The target is the flagellar protein FliJ from Butyrivibrio: MARFNYRMQNILNIKQKTEGQVKMEFAAAQSELNKQLDILDEYIYRRANYLKEAEELRNEDSLRLQDILDNQYATAQMDVMIASQAKVVKKHEAEVEKVRVKLARAMQERKMQETLRDRAYAEFVEEQKQEEAKENDQRTSFTYGQKRQENG

The starting design is a 92-residue minibinder: GMSEKEKKELAATIQAFFKFLKEQLPEMKKISGKQPLVKQFKDKLEELEGAIKAGAPLKVQLQLVIELVDILQKFSVKMAIKMMNGEPFNSN

Computed backbone of the complex, before any changes:
């Protein structure tokens, strides 16, 4: 049986490499989004702690005005920081979606090239079966003709 | 219990904050007069003024100052967010 030598193998290799590169790009984009989500979660947690502190300060026997005002200011600053970070998260969500579409396209292109190779291999196997059948027929015809020569 | 010195200092502090808070109302109106927080601030400011004139306990006056600063900061945050989003200040 002859070896299968796929003429378009270089194109398939390029598509496989491109898919691999886009997969890395997607993982990097997702990682960056996760970092921004972690920052947002930290700000929300810090704000929640300031609100708990606010309740504690209001429940003291002696109200400490400056501490209460500092706490109010810190809470307000966290609100602004959360709003700002939410916009950063949205920007990174858009980037992840952009790369996801690019990845889907690269995957589809690679799968198409694999399908073409699979088809070519199936055709090659069918050609090998036909060549074996012809060789078997030629051997049968040769053997029959050889017997006729011997009778002479 | 507070000492007489501590009471005088707190009263002076409350008066200083009352003056500062009164000065903020016209600025809030210029920025976004239809914002509901402006009416809340104005109403609470009148309540503080009334408590001061009536000689209400300093703890009551202080609580009103705290509430007014909270409203002012919520207004400032809302305006900051509108600016970040490119929204008109008078939108809700």
């Amino acid at each position: 049986m002859a070896r299968f030598n796929y003429r378009m193998q270089n194109i398939l290799n390029i598509k496989q490499k491109t898919e691999g590169q886009v997969k890395m790009e997607f993982a990097a984009a997702q990682s960056e989004l996760n970092k921004q989500l972690d920052i947002l979660d930290e700000y929300i947690y810090r704000r929640a702690n300031y609100l708990k502190e606010a309740e504690e300060l209001r429940n003291e026997d002696s109200l400490r005005l400056q501490d209460i005002l500092d706490n109010q200011y810190a809470t307000a600053q966290m609100d602004v920081m959360i709003a700002s970070q939410a916009k950063v998260v949205k920007k990174h969500e858009a980037e992840v979606e952009k790369v996801r579409v690019k990845l889907a396209r690269a995957m589809q292109e690679r799968k198409m090239q694999e399908t073409l190779r699979d088809r070519a291999y199936a055709e090659f196997v069918e050609e090998q079966k036909q060549e074996e059948a012809k060789e078997n027929d030629q051997r049968t015809s040769f053997t029959y003709g050889q017997k006729r020569q011997e009778n002479g | 219990g507070m000492s007489e010195k501590e009471k005088k200092e707190l009263a002076a502090t409350i008066q200083a904050f009352f003056k500062f808070l009164k000065e903020q109302l016209p600025e809030m109106k210029k920025i976004s007069g239809k914002q509901p927080l402006v009416k809340q601030f104005k109403d609470k400011l009148e309540e503080l003024e009334g408590a001061i004139k009536a000689g209400a306990p300093l703890k009551v006056q202080l609580q009103l100052v705290i509430e007014l600063v909270d409203i002012l900061q919520k207004f400032s945050v809302k305006m900051a967010i509108k600016m970040m989003n490119g929204e008109p200040f008078n939108s809700n």

The site lies mostly along a helical stretch of FliJ. At one end, the target's Leu63, Leu65, Ile68 and Leu69 form a hydrophobic patch, met by the binder's first and third helices. The third helix then runs past the target's Gln72, Ala76 and Val80 to Lys87. All structures and effects on binding described here come from computation, and none has been measured.

What happens when I66Y puts a tyrosine in the binder's third helix, where Ile66 rests against the target's Leu65 and Ile68 and makes a backbone hydrogen bond to its Gln72? Predicted affinity is lower, so the starting design remains the running best. Tyr66 reaches the target's Arg58 and keeps Ile68, but gives up Leu65 and the hydrogen bond. The ring may be too large to sit where isoleucine does.

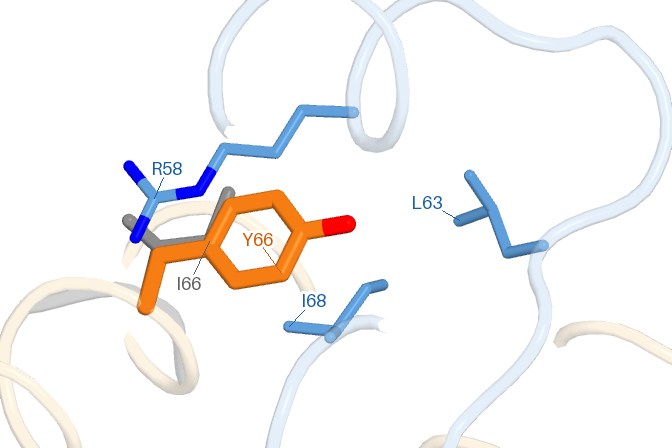
I66Y near the target's Arg58, Leu63 and Ile68 (blue), with the old side chain gray, the new one orange and the old binder laid onto the new pose. These views use one predicted model apiece and draw its polar contacts as dashes; a bond that most other predictions lack is treated as absent in the text.

Binder Lys59, in the same helix, only grazes the target's Leu63, so what does K59F do? It brings a large predicted loss and is set aside. The variant cannot be placed on the target with confidence, leaving no contacts to interpret. Possibly this position needs a charged or flexible side chain.

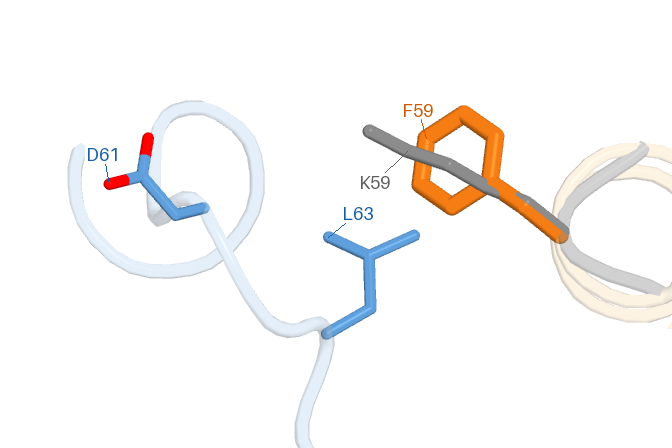
K59F laid onto the earlier design's pose, beside the target's Asp61 and Leu63.

In the binder's first helix, Phe17 lies against the target's Leu65 and Leu69. How does the smaller, polar side chain of F17N fare? Predicted affinity is higher, and this becomes the running best. Asn17 only brushes the two leucines, while contact with the target's Gln72 passes from binder Gln73 to binder Val69. Removing the ring may let the helices settle more comfortably.

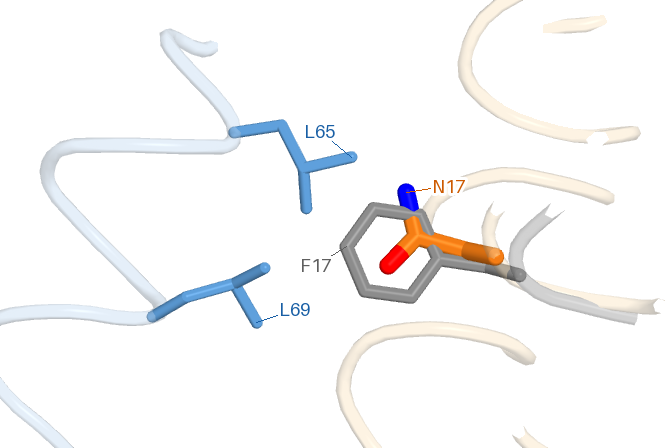
F17N beside the target's Leu65 and Leu69.

What comes of pairing S32A, in a binder loop, with Q63Y, in the third helix, when neither original residue has a steady contact with FliJ? The pair is predicted to be helpful, and both mutations carry forward. Ala32 still has no lasting contact, while Tyr63 lies against the target's Leu63. Covering that leucine is a plausible benefit, but this round cannot separate the two mutations.

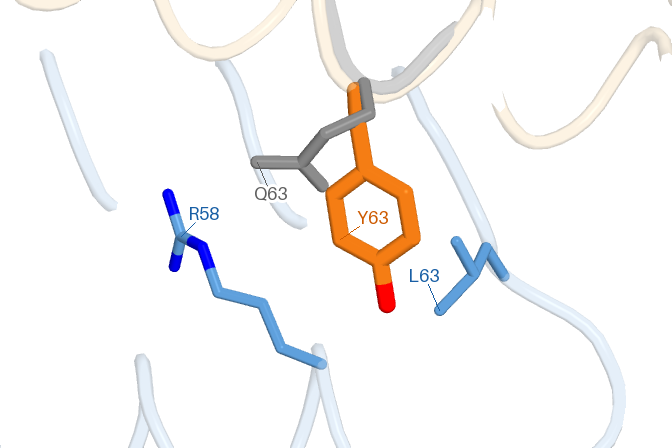
Q63Y with the target's Arg58 and Leu63.

Binder Leu62 touches the target's Leu63 and Leu65. What if L62A trims it to a methyl group? The result is a predicted gain and a new running best. Ala62 keeps the contact with target Leu65, which the binder's Leu10 and Thr13 now also reach, and binder Asn17 forms a hydrogen bond to target Gln66. Although binder Tyr63 leaves target Leu63, the smaller residue seems to make room for the first helix to engage.

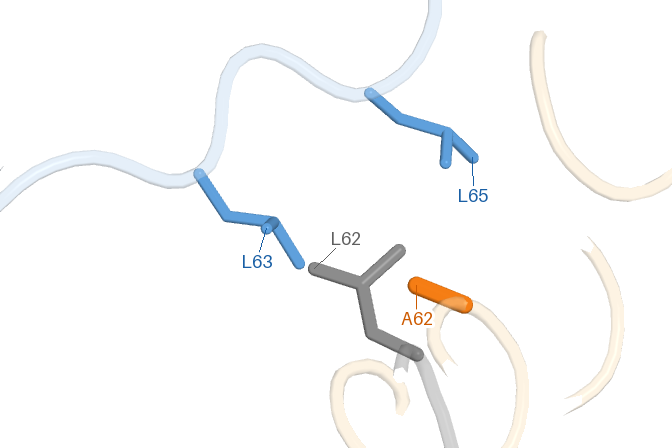
L62A next to the target's Leu63 and Leu65.

With binder Asn17 now bonded to the target's Gln66 and touching its Leu69, how does N17S compare? Predicted affinity is about the same, and asparagine stays. Ser17 loses the hydrogen bond and only skims that leucine. The advantage of asparagine over phenylalanine therefore probably has more to do with reduced bulk than with a particular bond.

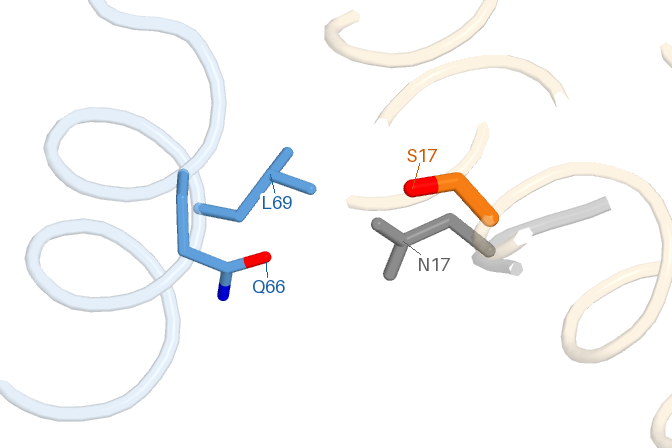
N17S with the target's Gln66 and Leu69.

What does Q73D do in the middle of the interface, where binder Gln73 meets the target's Tyr73 and Ala76? It is predicted to be harmless, and the running best stands. The shorter, negatively charged Asp73 keeps only the alanine contact, which suggests that reaching the target's tyrosine adds little.

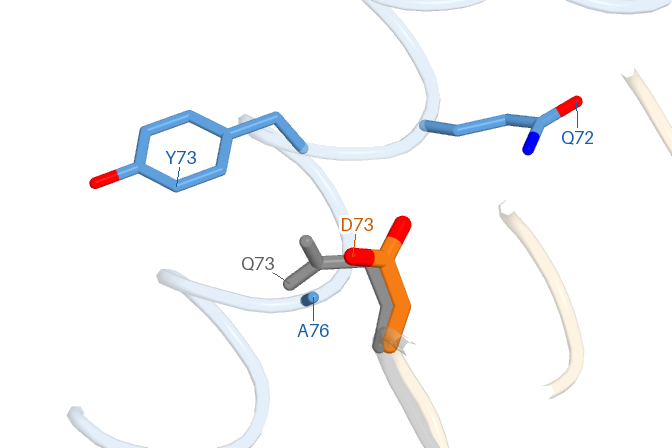
Q73D among the target's Gln72, Tyr73 and Ala76.

One turn away, binder Val69 sits against the target's Leu69, Gln72 and Tyr73. What follows when V69F enlarges it? There is no clear predicted gain or loss, so valine is retained. Phe69 touches only the target's Leu69, while binder Gln73 picks up target Gln72, perhaps compensating.

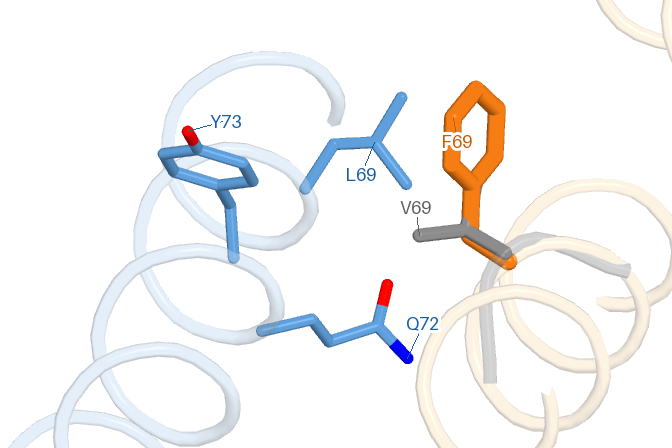
V69F facing the target's Leu69, Gln72 and Tyr73.

At the far end, binder Met84 contacts the target's Ala83, Ser84 and Lys87, with a backbone hydrogen bond to that lysine. How does M84L fare? Predicted affinity hardly moves, and the mutation is not kept. Leu84 stops packing against the lysine, and binder Asn85 loses its hydrogen bond to it. The backbone bond and the other two contacts survive, which may be enough.

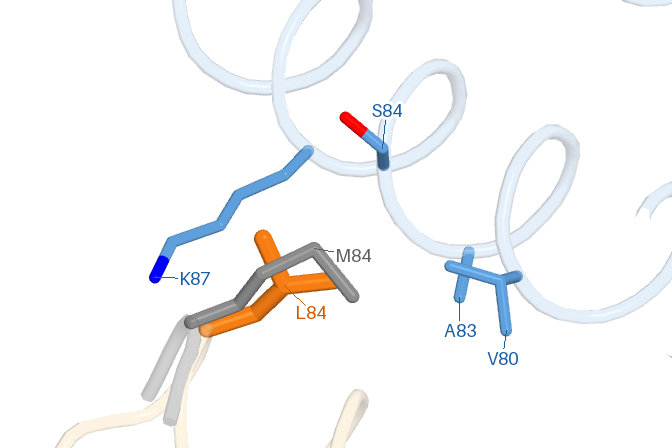
M84L with the target's Val80, Ala83, Ser84 and Lys87.

What about M2K, near the binder's N terminus, where Met2 has no stable contact with FliJ? It is predicted to be neutral, and the running best is unchanged. Lys2 finds no partner on the target either, the likely reason its charge makes little difference.

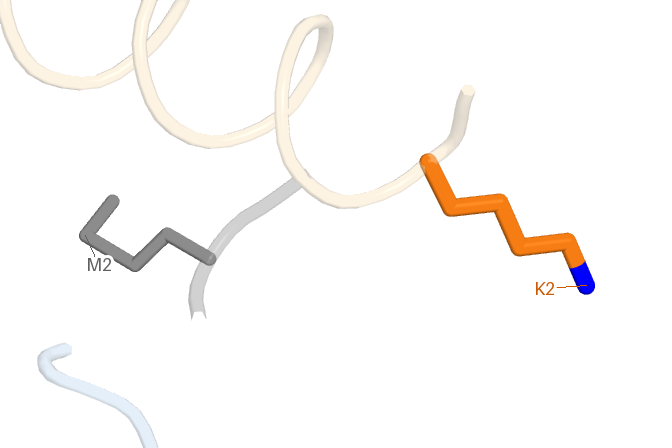
M2K, with the old binder laid onto the new pose and no target residue near enough to draw.

Binder Val77 nestles among the target's Ala76, Asp79 and Val80. What happens when V77K brings in a positive charge? The mutation is predicted to be harmful and is dropped. Lys77 forms a salt bridge with target Asp79 and still touches Val80, but loses Ala76. An exposed ion pair probably cannot repay the loss of compact hydrophobic packing.

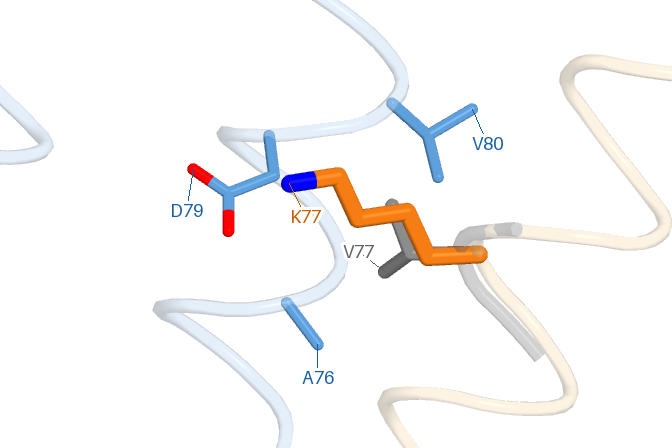
V77K beside the target's Ala76, Asp79 and Val80.

How do F20Y and A80I act together, given that binder Phe20, in the first helix, scarcely reaches target Tyr73, and binder Ala80, in the third, rests on target Val80? Predicted affinity stays roughly level, and neither is adopted. Tyr20 has no steady contact, and Ile80 meets the same valine as before, so the added bulk appears to find no new partner.

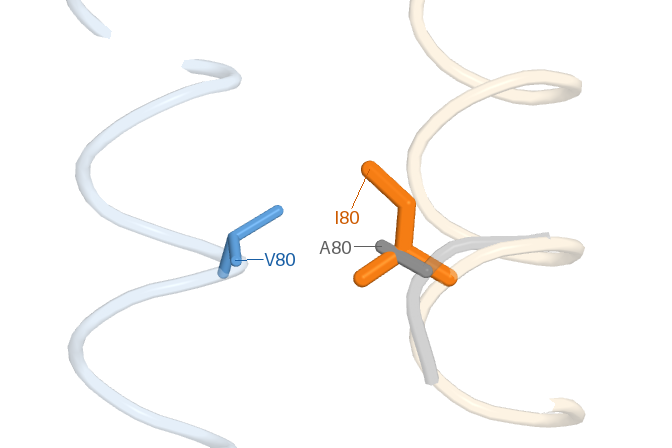
A80I against the target's Val80.

Back at binder Lys59, with its faint touch on the target's Leu63, what does K59R do? The swap is predicted to be harmless, though lysine stays. Arg59 leans on that leucine and donates a hydrogen bond to the backbone of target Asp61, without a clear benefit. Set beside the phenylalanine round, this suggests a preference for a long, positively charged side chain.

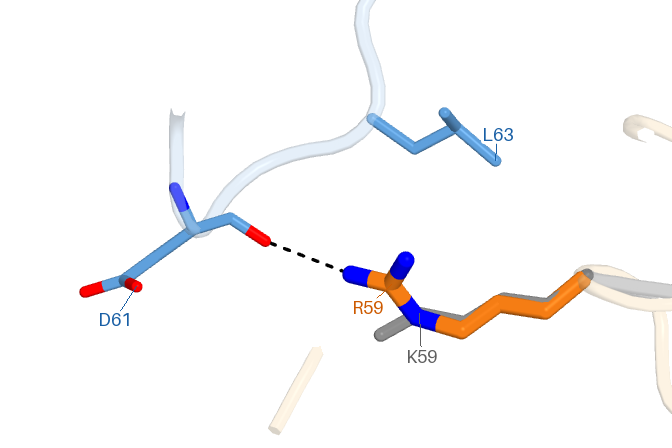
K59R near the target's Asp61 and Leu63.

Binder Ile66 engages the target's Leu65, Ile68 and Gln72, and binder Val77 its Ala76, Asp79 and Val80. What if I66L and V77F change both while keeping them hydrophobic? Predicted affinity is lower, and both are discarded. Leu66 adds target Leu69 but loses the backbone hydrogen bond to Gln72, while Phe77 trades target Ala76 for Ala83. Shape seems to matter as well as hydrophobicity, although neither mutation can be blamed alone.

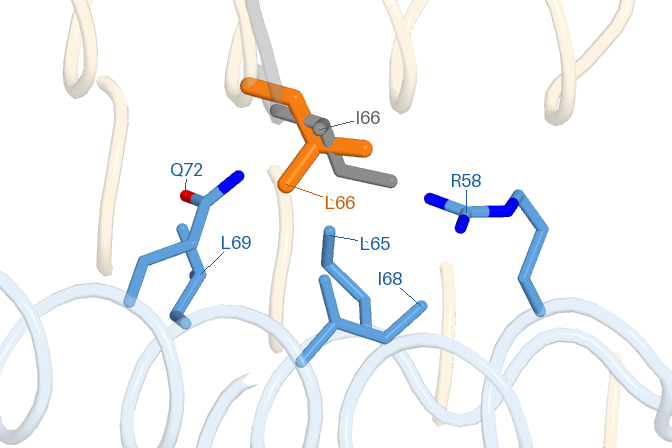
I66L among the target's Arg58, Leu65, Ile68, Leu69 and Gln72.

And what does A62K do, placing a long, charged side chain where binder Ala62 meets the target's Leu65? The predicted loss is large, so alanine remains. The binder shifts, with Lys62 touching the target's Leu63 and hydrogen bonding to the backbone of its Glu60. Binder Leu10 and Thr13 leave target Leu65, and binder Asn17 loses its bond to target Gln66. Lysine likely disrupts the close approach that alanine allows.

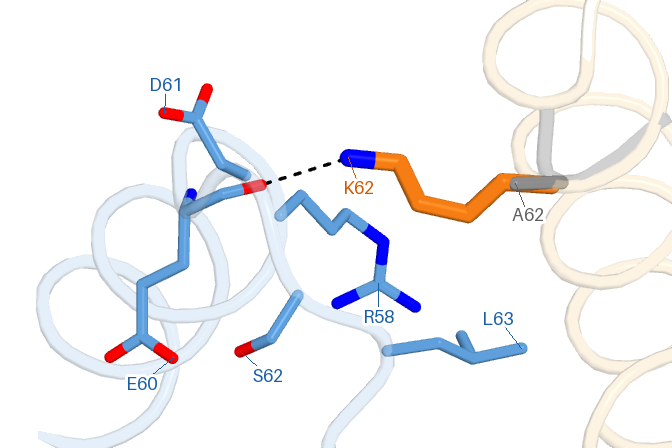
A62K near the target's Arg58, Glu60, Asp61, Ser62 and Leu63, with the old binder laid onto the new pose.

The best design overall carries F17N, S32A, L62A and Q63Y. Its interface is modelled with confidence, and its predicted affinity is far higher than that of the start.

Its sequence is: GMSEKEKKELAATIQANFKFLKEQLPEMKKIAGKQPLVKQFKDKLEELEGAIKAGAPLKVQAYLVIELVDILQKFSVKMAIKMMNGEPFNSN

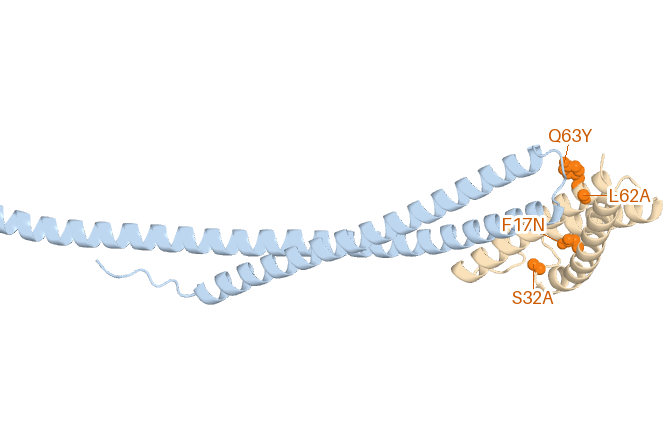
The final complex, with FliJ pale blue, the binder pale orange and the side chains that differ from the start as orange spheres.

Against FliJ, the predictions favor a close fit around the target's Leu65 and Leu69. On the binder, that means alanine at 62 and a small polar residue at 17, with Leu10 and Thr13 helping to cover the patch. Compact, branched hydrophobic residues, Ile66 and Val77, appear to anchor the binder's third helix, and methionine or leucine at 84 extends the interface to the target's Lys87. Binder position 59 does well with lysine or arginine, while Ala32 and Tyr63 are supported only as a pair. Binder positions 69, 73 and 80 tolerate the replacements tried.

The predictions disfavor phenylalanine at binder positions 17 and 59, tyrosine at 66, long side chains at 62, lysine at 77, and Leu66 combined with Phe77. They give no reason to trade snug packing for an extra salt bridge or hydrogen bond.